# Editing a nanobody against lysozyme

An isoleucine near the C-terminus of the target, lysozyme, lay among side chains from the framework and binding loops of a 120-residue nanobody. It belonged to a largely helical site that mixed hydrophobic and polar residues.

Target sequence: MEFFTDRLRQELTTDEGCRYETYLCSENKLTGGIGHLILGTDEEYDKPIGSSISKERVTEWFEKDIQMTLDDCKKVYEDWDNMHEEVKLICANMMFQLGRPRYSGFKKKIQAVKDKQWLEAANQMQDSRWYNQTKNRADRLITRMKNIATIATLDMINDV

Starting nanobody: EVQLVESGGGLVQAGGSLRLSCAASGFTVSSNLMTWYRQAPGKEREWVAAILPLGFTIYADSVKGRFTISRDNSKNTVYLQMNSLKPEDTAVYYCNVFQKLGPYTVKKYWGQGTQVTVSS

Co-folded model of the target and the binder:
Amino acid sequence: MEFFTDRLRQELTTDEGCRYETYLCSENKLTGGIGHLILGTDEEYDKPIGSSISKERVTEWFEKDIQMTLDDCKKVYEDWDNMHEEVKLICANMMFQLGRPRYSGFKKKIQAVKDKQWLEAANQMQDSRWYNQTKNRADRLITRMKNIATIATLDMINDV
Amino acid sequence: EVQLVESGGGLVQAGGSLRLSCAASGFTVSSNLMTWYRQAPGKEREWVAAILPLGFTIYADSVKGRFTISRDNSKNTVYLQMNSLKPEDTAVYYCNVFQKLGPYTVKKYWGQGTQVTVSS
């Protein structure tokens, strides 16, 4: 649990970056910290773009966003706690980026993950608008899923 | 009934090429993990190459860059193209399937093998 969450924090910090001022992301949404979407319930919503954000505030947002991401993953995957750890990291990274509504649209990918069809999951991730819009990040996640498929295949071959 | 029938083995000089075939029946090659193994005299059977559903391929380090696994779905057949052959490639080559019977259930089937002899 703690080791998993630390790996997820590290990945998301790298993939999202960390900024201590508010800005507009590539989708023109008010953003800050580690990929945090600033909503009308955040006091920063009504402040000028470029407003400072404390390290403590960034940490507060990140921990809440991670918890929400993991809770959403558990809603999509009923057997989440028993799933392959590397697969869980890939799914959580993608969930953090997309949010549950957009993630839930990947119905074939979700089913492939539930069925432990790692190569099919990678194929469905690649066959998407998300892949074309965020190709570098998506490629990294897809490559990791394909590597899981390779390792599982080699384990089956060697367990002769 | 699952059957795998290898063919295309023979005698070839070092540096030469051979193409092995594995004709399959009783299952669909494109839906299952298909592999090639080989066994040299007095040695353990060793894995050579695999082709997964969707066409993803994996190779043992000893054959990377020289061997290519492929399939023809219309003929339900898997191939092993062997180039730049070396005497140490001499072995009986076996086709194998890991037939997926369910999400967690796999059954293995072997062909009878085909002899490849590489002379120096």
């Amino acid at each position: 649990m703690e080791f998993f969450t630390d790996r997820l924090r590290q990945e998301l910090t790298t993939d999202e970056g960390c900024r201590y001022e508010t800005y507009l992301c590539s989708e023109n949404k008010l953003t800050g910290g580690i990929g945090h979407l600033i909503l009308g319930t955040d006091e920063e919503y009504d402040k000028p773009i470029g407003s400072s954000i404390s390290k403590e505030r960034v940490t507060e947002w990140f921990e809440k966003d991670i918890q929400m991401t993991l809770d959403d993953c558990k809603k999509v995957y009923e057997d989440w706690d028993n799933m392959h750890e590397e697969v869980k990291l890939i799914c959580a990274n993608m969930m953090f980026q997309l949010g549950r509504p957009r993630y839930s649209g990947f119905k074939k990918k979700i089913q492939a993950v539930k069925d432990k069809q790692w190569l099919e999951a990678a194929n469905q991730m690649q066959d998407s608008r998300w892949y074309n819009q965020t190709k570098n990040r998506a490629d990294r996640l897809i490559t990791r899923m394909k590597n899981i498929a390779t390792i599982a295949t080699l384990d089956m071959i060697n367990d002769v | 009934e699952v059957q795998l029938v290898e063919s295309g083995g023979g005698l070839v000089q070092a540096g030469g090429s051979l193409r092995l075939s594995c004709a399959a029946s009783g299952f669909t090659v494109s839906s299952n993990l298909m592999t090639w193994y080989r066994q040299a005299p007095g040695k353990e059977r060793e894995w050579v190459a695999a082709i997964l559903p969707l066409g993803f391929t994996i190779y043992a380090d000893s054959v990377k860059g020289r061997f290519t696994i492929s399939r023809d779905n219309s003929k339900n057949t898997v191939y092993l193209q062997m180039n730049s052959l070396k005497p140490e490639d001499t072995a009986v080559y076996y086709c194998n399937v890991f037939q997926k019977l369910g999400p967690y259930t796999v059954k293995k089937y072997w062909g009878q093998g085909t002899q490849v002899t590489v002379s120096s």

Nothing was measured in a lab: all structures and outcomes were computed. Numbering runs sequentially along each chain, not by an antibody scheme. Below, residues numbered 115 or higher are the target's, and the rest are the binder's.

That isoleucine, I157, initially met the binder's T35, Y37, W47 and F98. The binder's CDR2 loop covered L119, N123, T150 and T153, while CDR3 reached K116 and M156. Each round edited the best design so far, called the parent.

## Round 1: A50->W and P103->D

A50 in CDR2 only grazed I157, and P103 in CDR3 had no steady target contact. These edits gave a likely far poorer binder, and the parent stayed. The variant could not be placed reliably on the target. Tryptophan may have been too bulky beside I157, though replacing a rigid proline could also have disturbed CDR3.

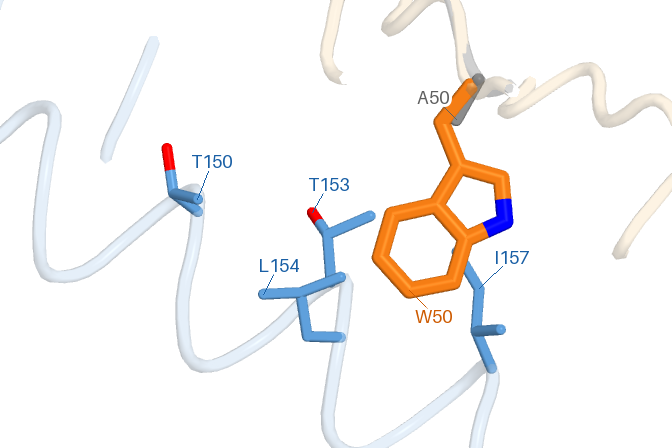
A50->W laid onto the parent's pose near target T150, T153, L154 and I157, with the old side chain gray, the new one orange and target residues blue. Here and below, any dashes link polar atoms that lie close in one sampled model; the description keeps to bonds found in a majority of the models.

## Round 2: F98->I and K100->H

In CDR3, F98 rested against M156 and I157, while K100 brushed Q117. The prediction for the pair was worse than for the parent, which was kept. No dependable binding arrangement emerged. A branched isoleucine may have fitted poorly where a flat ring had been, but the histidine could equally have been responsible.

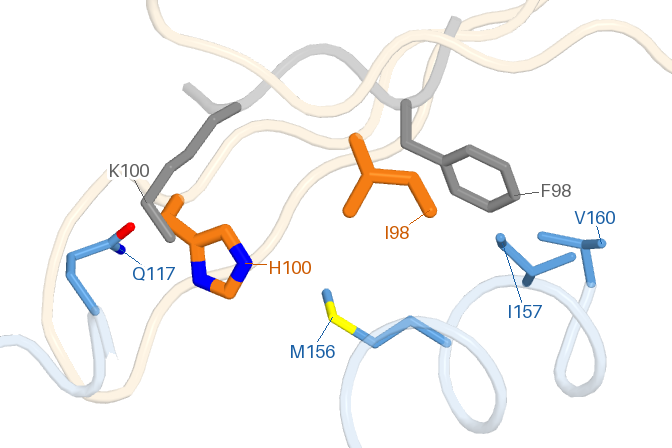
F98->I and K100->H near target Q117, M156, I157 and V160.

## Round 3: L54->Y and K100->R

L54 in CDR2 lay against L119 and N123, and K100 had only its light contact with Q117. Predicted binding was stronger, and this variant became the parent.

Y54 hydrogen-bonded to E120 and lay against it and N123. R100 both touched and hydrogen-bonded to Q117. Elsewhere, Y37 reached V160 and F56 reached K146. Tyrosine's hydroxyl suits a carboxylate, and arginine's guanidinium suits an amide, so either edit could have helped.

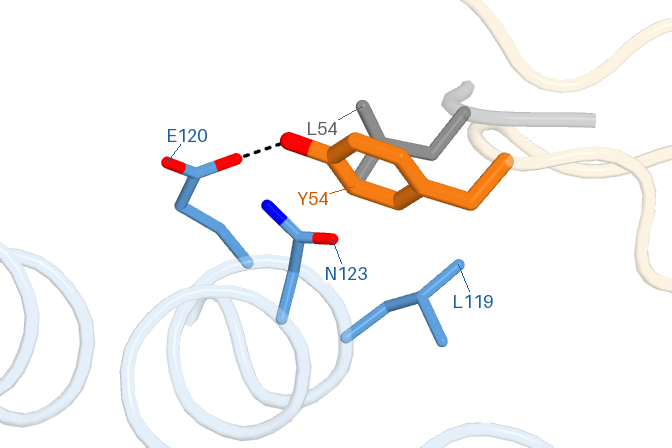
L54->Y beside target L119, E120 and N123.

## Round 4: A50->P and Y54->K

A50 skimmed I157, while Y54 contacted N123 and hydrogen-bonded to E120. The result was likely a poorer binder, so the parent remained.

P50 touched T153 and I157, and K54 formed a salt bridge with E120 but left N123. W47 gained a hydrogen bond to N158 and I58 reached L154, while F56 lost K146. An exposed salt bridge may not have replaced the ring's broad contact, or proline may have strained the backbone.

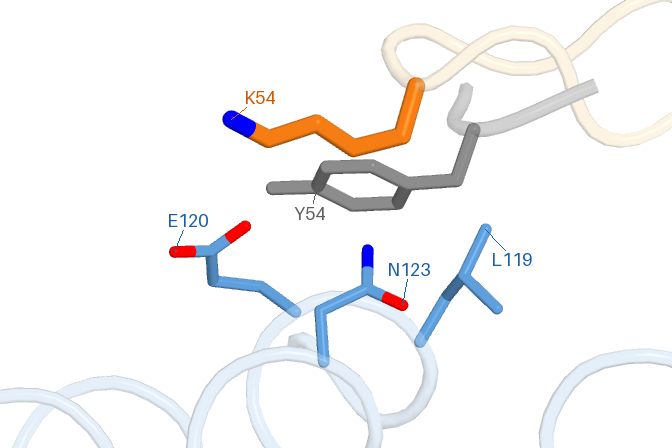
Y54->K beside target L119, E120 and N123.

## Round 5: F98->H and Y104->L

Both positions were in CDR3, where F98 touched M156, I157 and V160, and Y104 leaned on K116. The variant was predicted to be better than the parent and replaced it.

H98 kept M156 and I157, while L104 merely grazed D115. Elsewhere, L33 reached I157, W47 hydrogen-bonded to N158, and K108 hydrogen-bonded to the D159 backbone, although F56 lost K146. The smaller side chains perhaps let the target's C-terminal stretch settle more snugly against the binder.

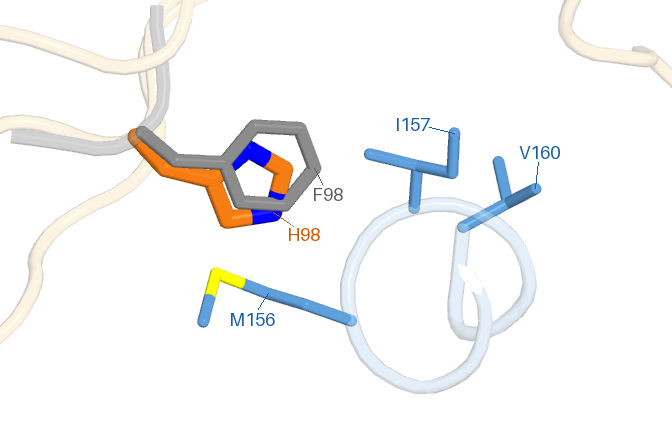
F98->H beside target M156, I157 and V160.

## Round 6: F56->Y and I58->S

In CDR2, F56 touched L119, and I58 covered T150 and T153. Binding was expected to be far weaker, and the parent stood. The modelled complex was too uncertain to read contacts from. Serine probably removed useful hydrophobic cover from the threonines, though the added hydroxyl at 56 may also have been unwelcome.

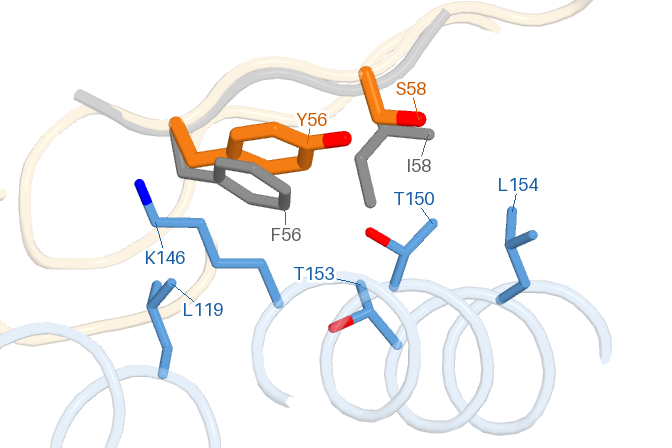
F56->Y and I58->S laid onto the parent's pose near target L119, K146, T150, T153 and L154.

## Round 7: T35->I and Y54->F

T35 in CDR1 touched I157. Y54 lay across L119, E120 and N123, hydrogen-bonding to E120. These edits made a likely much poorer binder and were dropped.

F54 kept the same neighbours but had no hydroxyl to offer E120. I35 still touched I157, and I58 gained L154, but L33 and H98 lost I157 and W47 lost its bond to N158. Both the missing hydroxyl and crowding around I157 were plausible causes.

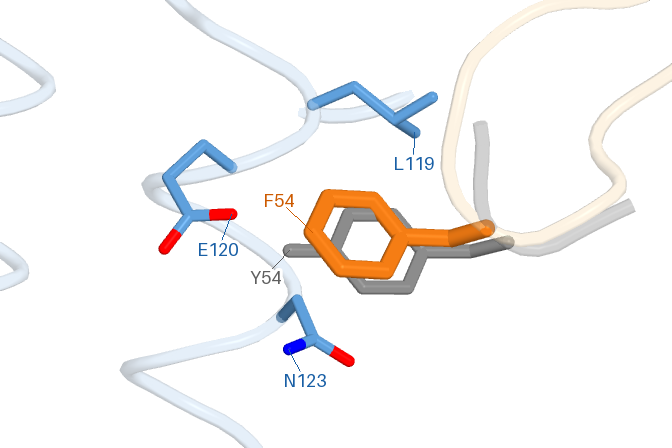
Y54->F beside target L119, E120 and N123.

## Round 8: T35->N and Y54->H

T35 again started against I157, with Y54 spanning L119, E120 and N123. The prediction was far worse than for the parent, which was retained. The variant had no trustworthy placement. Asparagine's polar amide may have suited I157 badly, and histidine's shorter ring may have covered less of the helix.

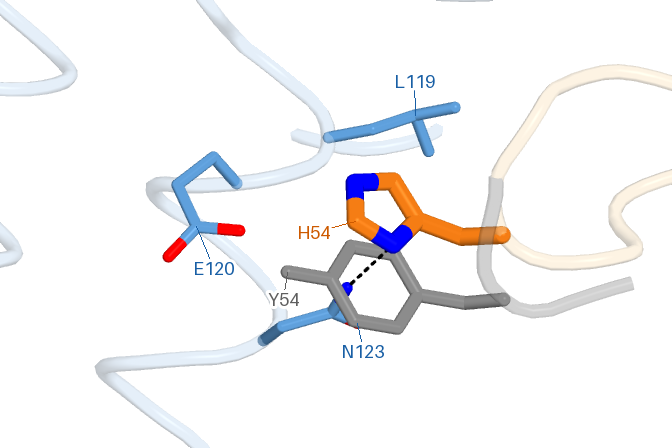
Y54->H near target L119, E120 and N123.

## Round 9: G55->D and I58->L

G55 in CDR2 made no steady contact, while I58 touched T150 and T153. Modelled binding was stronger, and both edits were carried forward.

D55 also stayed clear of the target, and L58 touched only T153, so the contacts did not explain the gain. A change in the loop's preferred shape was one possibility.

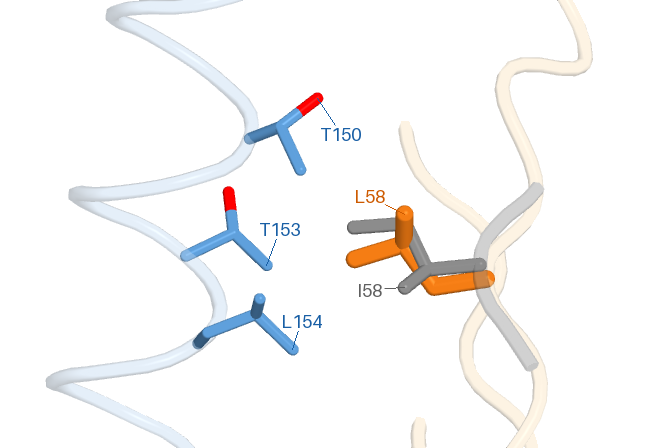
I58->L beside target T150, T153 and L154.

## Round 10: Q99->R and G102->R

Neither Q99 nor G102 in CDR3 touched the target steadily. The variant was likely on par with the parent, which stayed. Neither arginine found a lasting partner, although K108 gained a hydrogen bond to the V160 backbone. Positive charge away from the interface apparently added little.

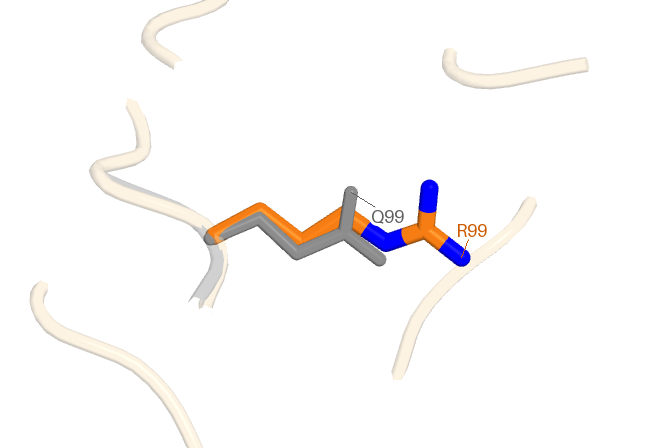
Q99->R, with no target residue close enough to be drawn.

## Round 11: L33->F and P103->L

L33 in CDR1 touched T153 and I157, and P103 now rested against D115. The pair was predicted to be much worse than the parent and was discarded.

F33 added M156, L103 kept D115, and F56 reached T150. However, T35 and Y37 no longer nestled against I157, and framework R45 lost V160. The larger ring may have displaced the target's C-terminal stretch, though the loss of proline could have contributed.

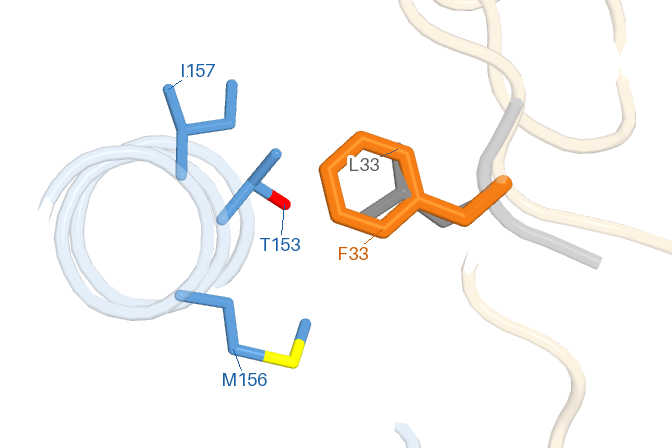
L33->F beside target T153, M156 and I157.

## Round 12: Y54->H and H98->G

Y54 spanned L119, E120 and N123. H98 touched M156 and I157 and by now also hydrogen-bonded to the M156 backbone. Predicted binding was far weaker, leaving the parent in place.

H54 kept N123 and the E120 bond but lost L119, and G98 had no steady contact. L33 gained M156 and K108 bonded to the I157 backbone, but W47's bond to N158 disappeared, as did close contact of R100 with Q117 and P103 with D115. Removing the ring at 98 plausibly left a gap and loosened CDR3.

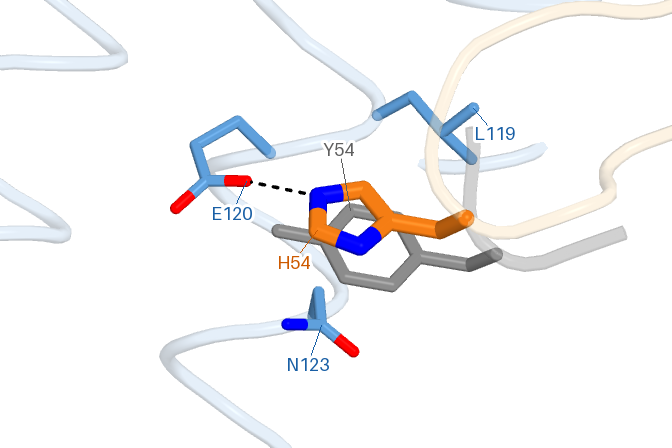
Y54->H beside target L119, E120 and N123.

## Round 13: L33->F and R100->G

L33 sat against T153 and I157, and R100 hydrogen-bonded to Q117. This was likely a far poorer binder, and the parent was kept. No credible complex was obtained. Glycine removed the side chain that reached Q117, while phenylalanine may have crowded the site, as suspected in round 11.

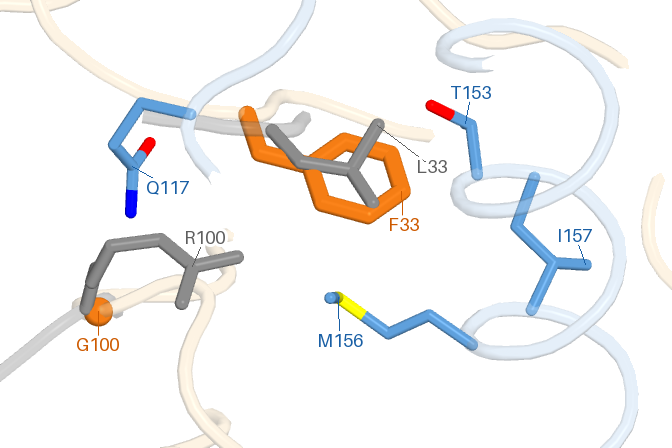
L33->F and R100->G near target Q117, T153, M156 and I157.

## Round 14: P53->W and Y54->H

P53 in CDR2 brushed L119, beside Y54 and its contacts with L119, E120 and N123. The prediction was worse than for the parent, so neither edit was kept.

W53 leaned on L119, H54 hydrogen-bonded to E120 and N123, and L33 gained M156. The drop was milder than with the earlier H54 variants, perhaps because tryptophan covered L119 where histidine did not, or simply because the accompanying edit did less harm.

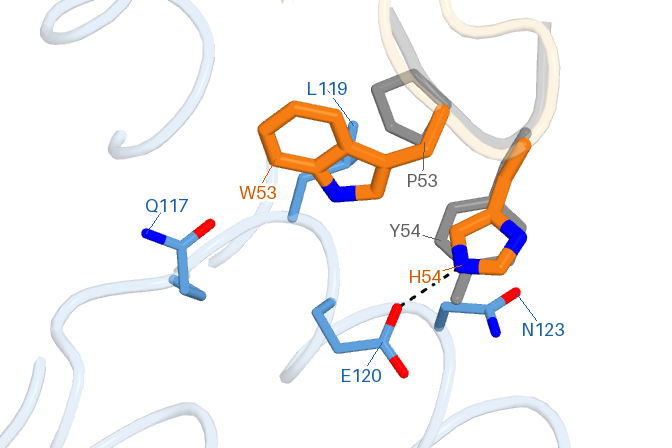
P53->W and Y54->H near target Q117, L119, E120 and N123.

## Round 15: L52->Y and F56->S

In CDR2, L52 bridged L119 and T153, and F56 touched L119 and K146. Binding was expected to be much weaker, and the parent held.

Y52 kept both neighbours and added a hydrogen bond to T153, but S56 made no steady contact. L33 also lost I157, and Y54 lost N123. The new bond probably could not offset the missing phenyl ring, and tyrosine's bulk may have shifted the loop.

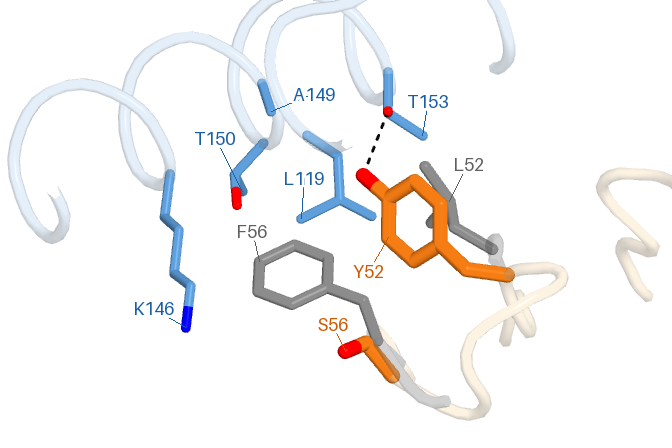
L52->Y and F56->S near target L119, K146, T150 and T153.

## Round 16: L52->V and F56->T

L52 and F56 shared L119, while also touching T153 and K146, respectively. These edits gave a likely poorer binder, and the parent remained.

V52 reached only L119, which T56 just skimmed. L33 gained M156, but H98 lost I157. The shorter side chains seemed unable to span this hydrophobic patch.

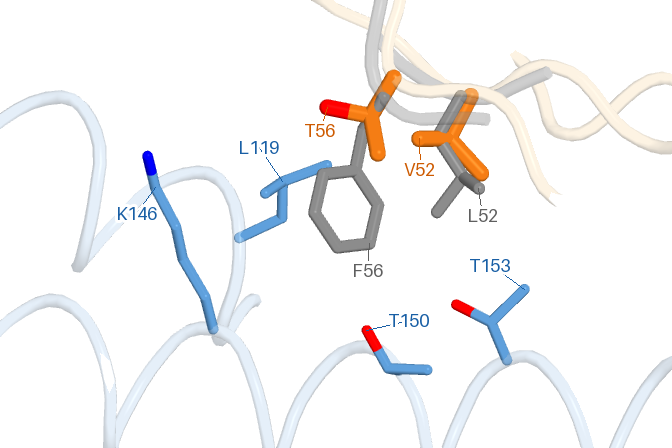
L52->V and F56->T near target L119, K146, T150 and T153.

## Round 17: L58->G and H98->Y

L58 touched T153, while H98 lay against M156 and I157 and bonded to the M156 backbone. The variant was predicted to be far worse and was not kept. Its position on the target was unresolved. Glycine probably left T153 less covered, as serine may have in round 6, and tyrosine may have been too long for position 98.

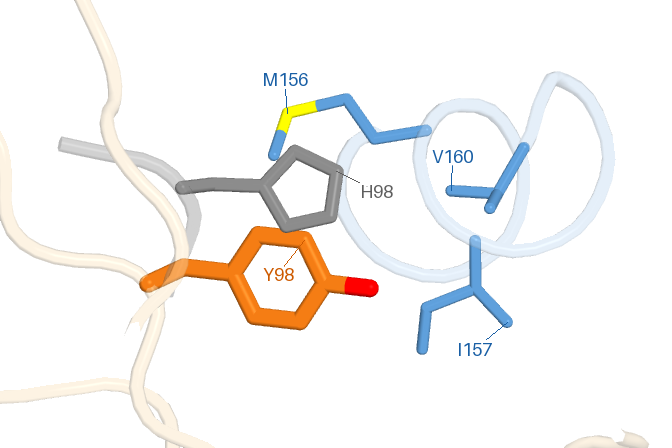
H98->Y near target M156, I157 and V160.

## What this target wants from a binder

The best design came from round 9 and carried L54->Y, G55->D, I58->L, F98->H, K100->R and Y104->L. It had a confidently modelled interface and was predicted to bind far better than the starting nanobody.

Final nanobody: EVQLVESGGGLVQAGGSLRLSCAASGFTVSSNLMTWYRQAPGKEREWVAAILPYDFTLYADSVKGRFTISRDNSKNTVYLQMNSLKPEDTAVYYCNVHQRLGPLTVKKYWGQGTQVTVSS

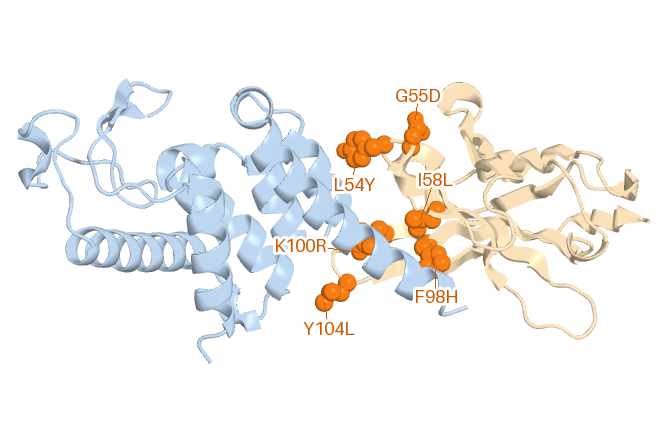
The final complex, with the target pale blue, the binder pale orange and side chains that differ from the start as orange spheres.

Edits always came in pairs, so single-position preferences are inferences. Around the target's I157, the predictions favored a close fit from the binder's L33, T35, Y37, W47 and H98, with A50 left small. Hydrogen bonds supported that core: W47 to N158, and Y37, H98 and K108 to the backbones of I157, M156 and D159. R45 and W110 flanked V160, and V106 touched M156.

Across the target's L119 and T153, the predictions favored hydrophobic side chains with enough reach: leucine at 52, phenylalanine at 56 and leucine at 58. At the polar edge, they favored tyrosine at 54, which both covered the helix and bonded to E120, and arginine at 100 for Q117.

The predictions argued against extra bulk at 33, 35 or 50, small residues at 56, 58, 98 or 100, and replacing Y54. A new hydrogen bond or salt bridge was no assurance of better predicted binding when existing close contacts were lost with it.